The target is a biosynthetic peptidoglycan transglycosylase from Xanthomonadaceae, possibly a single domain of it. Such enzymes build the glycan strands of the bacterial cell wall. The site spreads over several helices and loops, mixing hydrophobic patches with charged residues, many of them arginines.

Target sequence: MRDLLADLRAVLQVIDACDFVPDEVCIRALIVAEDRRFYYHFGFDFIAIARATFMTLFLGRLQGASTIEAQLVRTVTGRRDVLLSRKIREIFISTLVSMMRPKRSIASAYLSVAYFGFEEAGILHAAARLGFSMETWTRAQIFFLIALIRRPLSRSLSFNNLQAIERRVAWIEQNF

Starting minibinder, 78 residues: QMFSGLPPEQRELAERARAARDANPGALASPDDDPDSVAYSRNMSPGEPTDPADVLAEYRDALKKSGNPLLVTLIFVL

Predicted complex (target, then binder):
Amino acid sequence: MRDLLADLRAVLQVIDACDFVPDEVCIRALIVAEDRRFYYHFGFDFIAIARATFMTLFLGRLQGASTIEAQLVRTVTGRRDVLLSRKIREIFISTLVSMMRPKRSIASAYLSVAYFGFEEAGILHAAARLGFSMETWTRAQIFFLIALIRRPLSRSLSFNNLQAIERRVAWIEQNF
Amino acid sequence: QMFSGLPPEQRELAERARAARDANPGALASPDDDPDSVAYSRNMSPGEPTDPADVLAEYRDALKKSGNPLLVTLIFVL
């Protein structure tokens, strides 16, 4: 309970300290890839939760329902325990964050701290490692970077890993 | 060239993977590419499994160890 306030403060501090300003293509690609209803919910997406639970439990199709807020909270706090109480706590903090900060600031902060591979956090570190410059990066480069959130680059790049990334890129392209 | 920032071995692999995708542009190969799975995230960090097959195996193993399938499913979905 005191840890709750500390976790909330830590997430808000990351958002407030973020000076990264992604372009509209980058934010739209993130939303398409990770949280299609990002602008329409306030930290949790009951439609996504209900659908993902049904698909996973009854149809054997593993799906997630995490929002961008929930992913940011998980990343900043480092809490990955498999306890349901921790997940409920994460949803609660995500809701508070969503109500207390602009959606674009939340998305910008998430891109700055998420893991894309190369053992370093943040989209800009991943872009630099790939030779992409934020000043000139193309739509194709943005989609490749966003695909890494779900399929981070491994230390030993495999063809199967790269194929999975490219399938994710194709999905983002089709739905952008 | 898009992958020019990678070492040559990695660049060649990345270009092959892009070419393989371009040869089959309409194929979604797995349920993990389903639009409703786009919110799924393990909140990845260095050294954690990223392969969807590994995540599915973890889920199935958790189901075997638990008598509460709904609880296990909610833990993996959330």

All structures and binding effects here are predicted by computation; none was measured. Each step modifies the current lead, the best design so far, and every replacement is in the binder.

## Step 1: V38A and V77T

Loop residue Val38 has no stable contact; Val77, in helix 3, touches target Ala52 and pairs backbones with Ala65. Predicted affinity holds steady, and the lead stays. Ala38 reaches target Leu62 and Thr77 adds Thr56, apparently to little net effect.

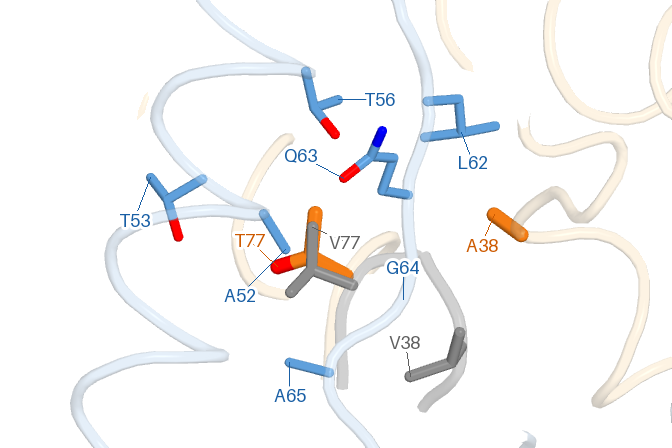
V77T and V38A near target Ala52, Thr56 and Leu62, with old side chains gray, new ones orange and target residues blue. These views use one predicted model apiece and draw its polar contacts as dashes; the text goes by what most predictions agree on, which may be fewer bonds.

## Step 2: A39L and V77T

V77T returns alongside a replacement at Ala39, a loop residue without a lasting partner. Predicted affinity rises, and both replacements enter the lead. Leu39 lies against target Arg150 and Arg151, while Thr77 keeps valine's contacts. Leucine covering the arginines' hydrocarbon stems is the likelier cause, though it is never tested alone.

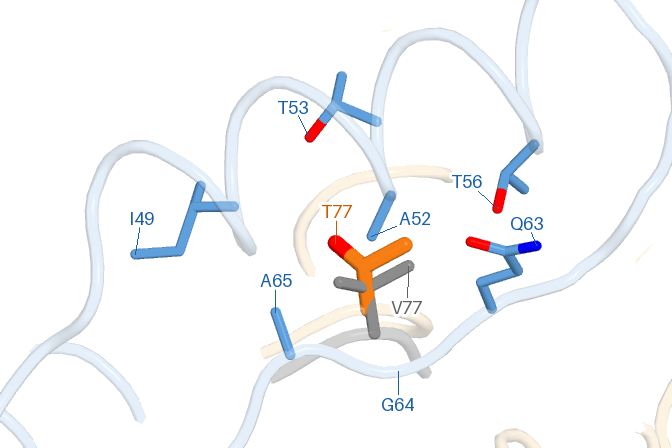
V77T beside target Ala52 and Ala65.

## Step 3: A20E and L56R

Ala20, in helix 1, grazes target Phe159 and Gln163; Leu56, in helix 2, meets target Leu62. The calculation disfavors the pair. Glu20 contacts Phe159 and hydrogen-bonds to Gln163, and Arg56 stays on Leu62. Charges beside hydrophobic partners may cost more than the bond returns.

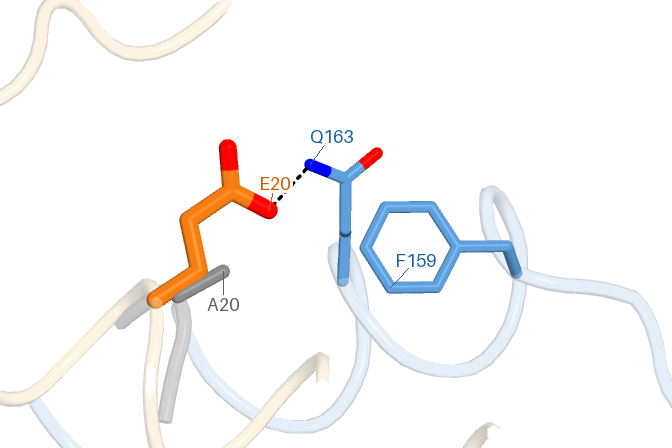
A20E with target Phe159 and Gln163.

## Step 4: L6I and R18I

Loop residue Leu6 touches target Phe118 and Leu130, and helix 1's Arg18 forms a salt bridge with target Glu166. Predicted affinity falls sharply. Ile6 misses Phe118, and Ile18 touches Glu166 without pairing its charge; either loss could matter.

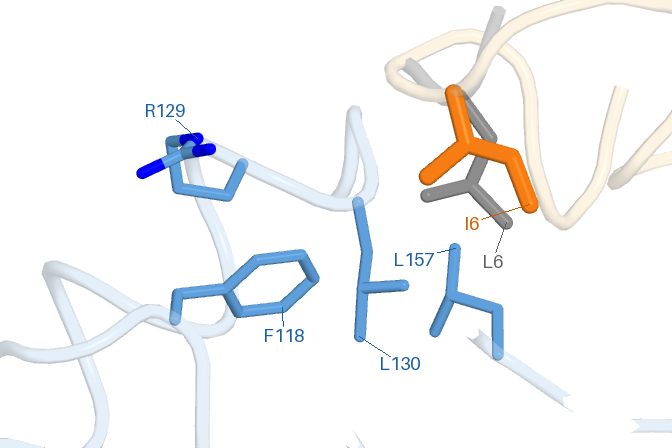
L6I near target Phe118 and Leu130.

## Step 5: L6Y and L28I

Leu6 again starts against target Phe118 and Leu130, while loop residue Leu28 skims target Gln174. These replacements are predicted to diminish binding. Ile28 settles against Gln174, but Tyr6 retains only Leu130, suggesting that leucine fits that patch better.

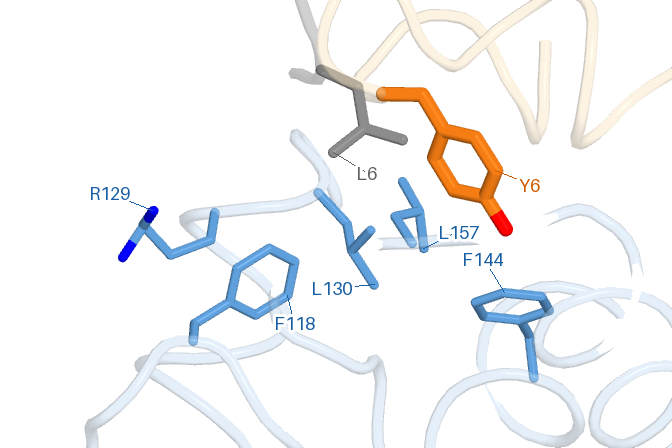
L6Y near target Phe118, Leu130 and Phe144.

## Step 6: G5H and P69L

Loop residue Gly5 shares a backbone hydrogen bond with target Leu130; Pro69, in helix 3, brushes target Leu57. The calculation is indifferent, so neither replacement is kept. His5 trades the bond for packing against target Leu130 and Gly131, and Leu69 engages Leu57. Gains and losses may cancel.

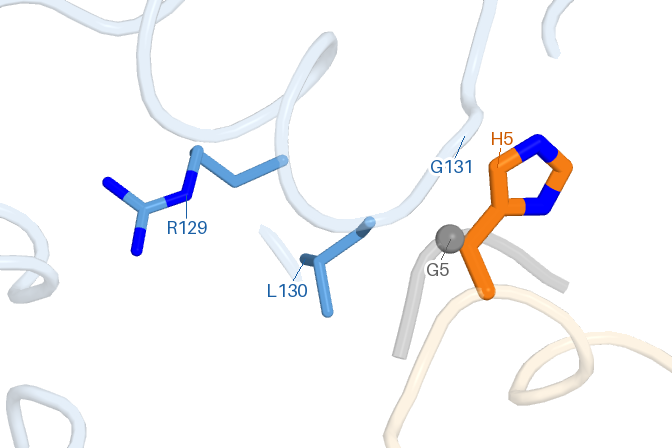
G5H beside target Leu130 and Gly131.

## Step 7: L13S and Y40W

Helix 1's Leu13 covers target Ser158, Phe159 and Leu162; loop residue Tyr40 meets target Gly64, Ser66, Arg74 and Arg150. Predicted affinity falls. Ser13 hardly reaches the target, and Trp40 sits against target Gln71 and Arg74. Lost hydrophobic cover or extra bulk in the loop could be responsible.

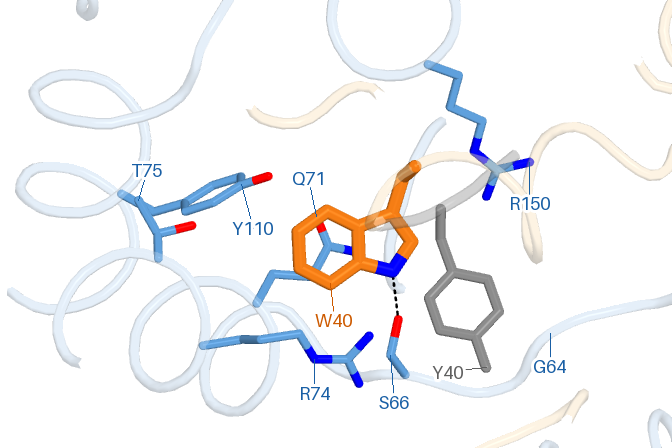
Y40W among target Gln71, Arg74 and Arg150.

## Step 8: A20G and T73V

Ala20 makes only glancing contact, whereas helix 3's Thr73 rests on target Thr53, Thr56 and Leu57. Predicted binding is essentially unchanged, and the lead stands. Gly20 has no stable partner, and Val73 keeps threonine's contacts, probably because their shapes are alike.

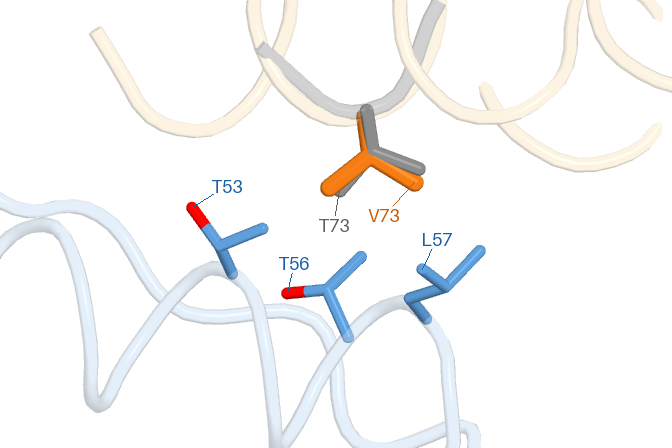
T73V against target Thr53, Thr56 and Leu57.

## Step 9: M2Y and S4D

In the N-terminal loop, Met2 contacts target Phe132, Gln141 and Phe144, and Ser4 grazes target Leu130 and Gly131. The pair is disfavored by the calculation. Tyr2 meets target Ala140 and Gln141 but neither phenylalanine, and Asp4 remains peripheral. Flexible methionine may fit the aromatic patch better.

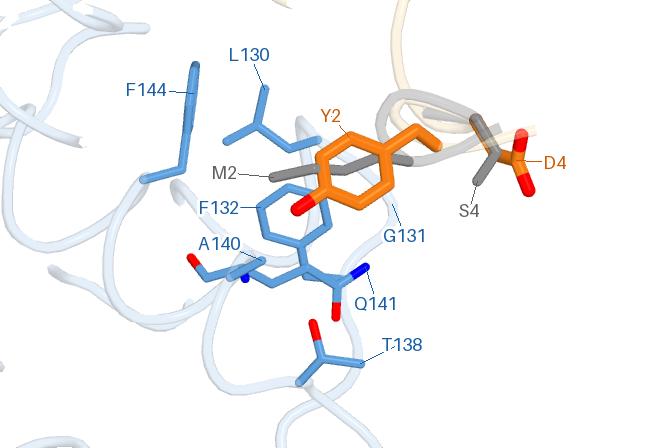
M2Y and S4D near target Leu130, Phe132 and Phe144.

## Step 10: Y40A and D51E

Tyr40 lies against target Gly64, Ser66, Arg74 and Arg150; Asp51, also in a loop, has no steady partner. The replacements are predicted to boost binding, and both are carried forward. Ala40 makes little contact, nearby binder Ser37 settles on Gly64, and Glu51 forms a salt bridge with target Arg151. Glutamate's longer reach, a less crowded loop, or both may explain the gain.

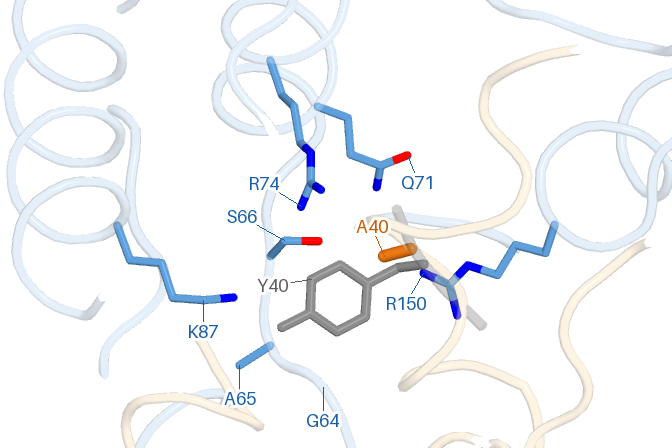
Y40A among target Gly64, Ser66, Arg74 and Arg150.

## Step 11: L28A and M44P

In the current lead, loop residue Leu28 touches target Gln174, and loop residue Met44 spans target Arg74, Thr75 and Arg80. Predicted affinity falls. Ala28 only skims the surface, and Pro44 moves to target Pro152. Both side chains seem too short to preserve the earlier packing.

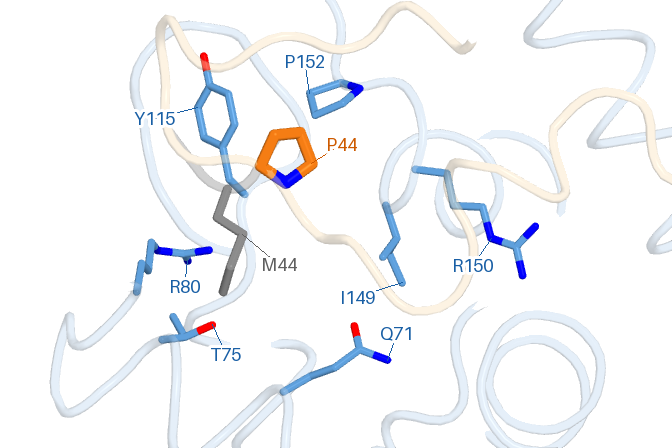
M44P near target Thr75, Arg80 and Pro152.

## Step 12: Q10E and S45A

Helix 1's Gln10 leans on target Leu157, and loop residue Ser45 brushes target Tyr115. The calculation disfavors the change. Glu10 keeps Leu157 and Ala45 stays marginal, so the local contacts explain little, although binder Met2, Leu13 and Ala17 lose some packing.

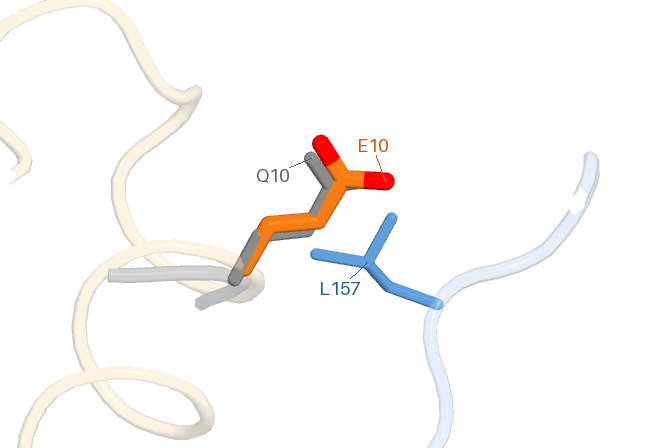
Q10E beside target Leu157.

## Step 13: A20E and M44P

Ala20 now lacks a stable contact, while Met44 still spans target Arg74, Thr75 and Arg80. Predicted affinity falls steeply. Glu20 again engages target Phe159 and Gln163, Pro44 shifts to target Pro152, and binder Ser37 releases target Gly64. Both replacements appeared in disfavored pairs earlier, so their costs may add up.

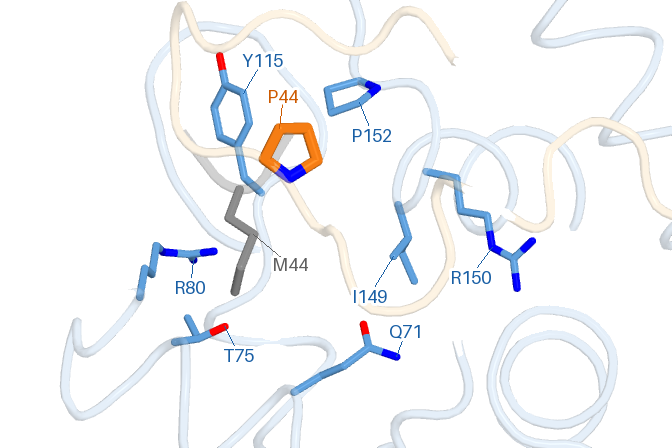
M44P with target Thr75, Arg80 and Pro152.

## Step 14: L6W and D36Y

Leu6 sits on target Phe118 and Leu130. Loop residue Asp36 pairs its charge with target Arg151, hydrogen-bonds to Arg150 and touches Arg168. The replacements are predicted to diminish binding greatly. Trp6 bonds to Leu130 and reaches target Phe144 but leaves Phe118; Tyr36 merely rests against Arg150 and Arg151. Removing an acid from among arginines is plausibly part of the cost.

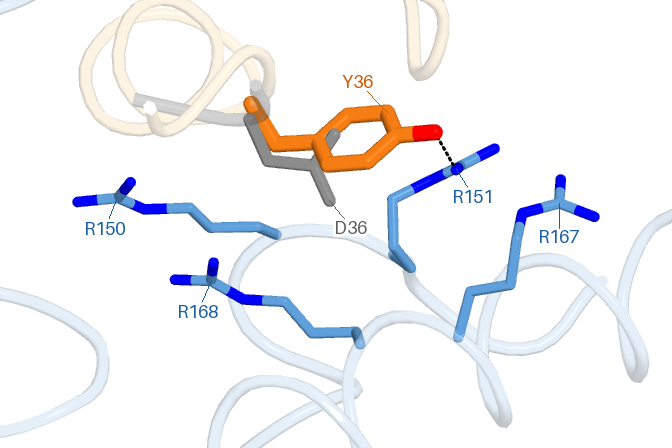
D36Y among target Arg150, Arg151 and Arg168.

## Step 15: F3W and N43K

Both positions are in loops: Phe3 touches target Phe144, and Asn43 contacts target Pro152 and hydrogen-bonds to the Arg150 backbone. The calculation strongly disfavors the pair. Trp3 adds target Phe132, but Lys43 trades asparagine's contacts for a backbone bond to target Arg80, and binder Met44 loses packing. A positive charge may unsettle the loop on this basic surface.

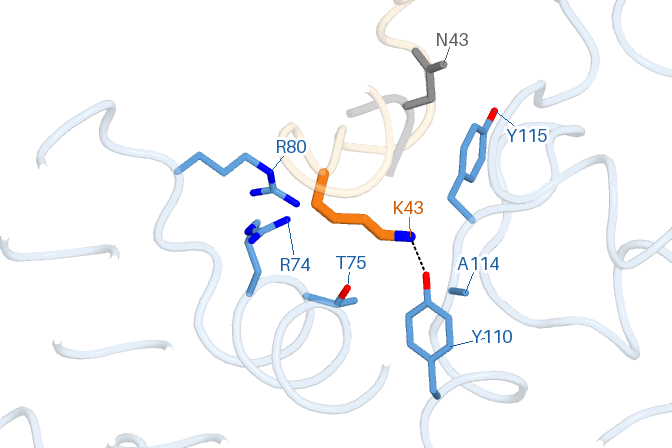
N43K near target Arg74, Thr75 and Arg80, with the old binder overlaid on the new pose.

## Step 16: G5A and A17M

Gly5 pairs backbones with target Leu130, and helix 1's Ala17 nestles against target Phe159, Leu162 and Gln163. Predicted affinity falls. Met17 keeps the same partners, while Ala5 touches Leu130 without the bond and binder Leu6 leaves target Phe118. The loop may benefit from glycine's flexibility, or methionine may crowd the helix.

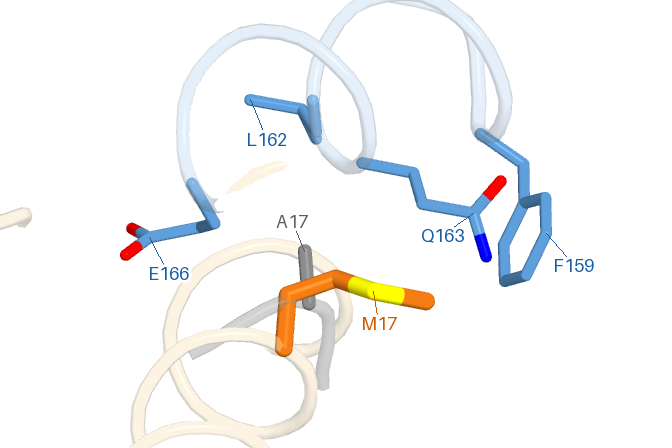
A17M against target Phe159, Leu162 and Gln163.

## What the predictions favor

The best design comes from step 10 and carries A39L, Y40A, D51E and V77T. Its predicted binding is far better than the starting design's, and its interface is modelled with confidence.

Final sequence: QMFSGLPPEQRELAERARAARDANPGALASPDDDPDSVLASRNMSPGEPTEPADVLAEYRDALKKSGNPLLVTLIFTL

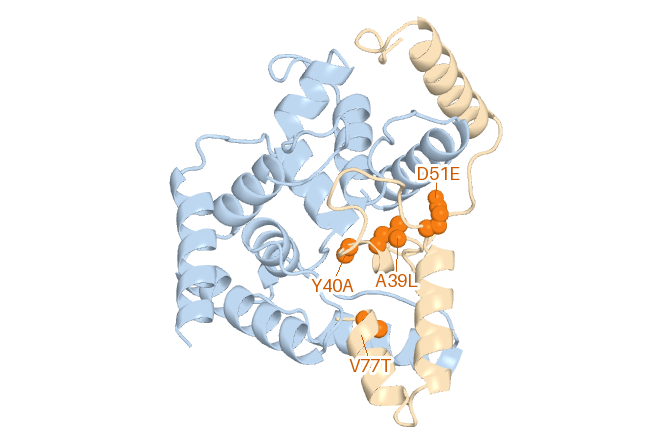
The final complex, with the target pale blue, the binder pale orange and side chains that differ from the start as orange spheres.

The predictions favor hydrophobic ends flanking an acidic central loop. At one end, binder Met2, Phe3 and Leu6 cover target Phe118, Leu130, Phe132 and Phe144. Helix 1 sets Leu13 and Ala17 against target Phe159, and Arg18 and Arg21 against target Glu166. At the other end, binder Leu71, Ile75 and Leu78, none of them varied, cover target Leu84, Ile49 and Ile91.

In between, binder Asp32, Asp33, Asp34, Asp36 and Glu51 pair with target arginines, while nonpolar Leu39 and Met44 pack alongside arginines. A small residue suffices at binder position 40, and threonine or valine appears acceptable at 73 and 77.

Because replacements came in pairs, individual preferences remain inferences. The predictions argue against swapping binder Leu6 for isoleucine or an aromatic, shrinking Leu13, neutralizing Arg18 or Asp36, or placing tyrosine at 2, glutamate at 20, tryptophan at 40, lysine at 43 or proline at 44.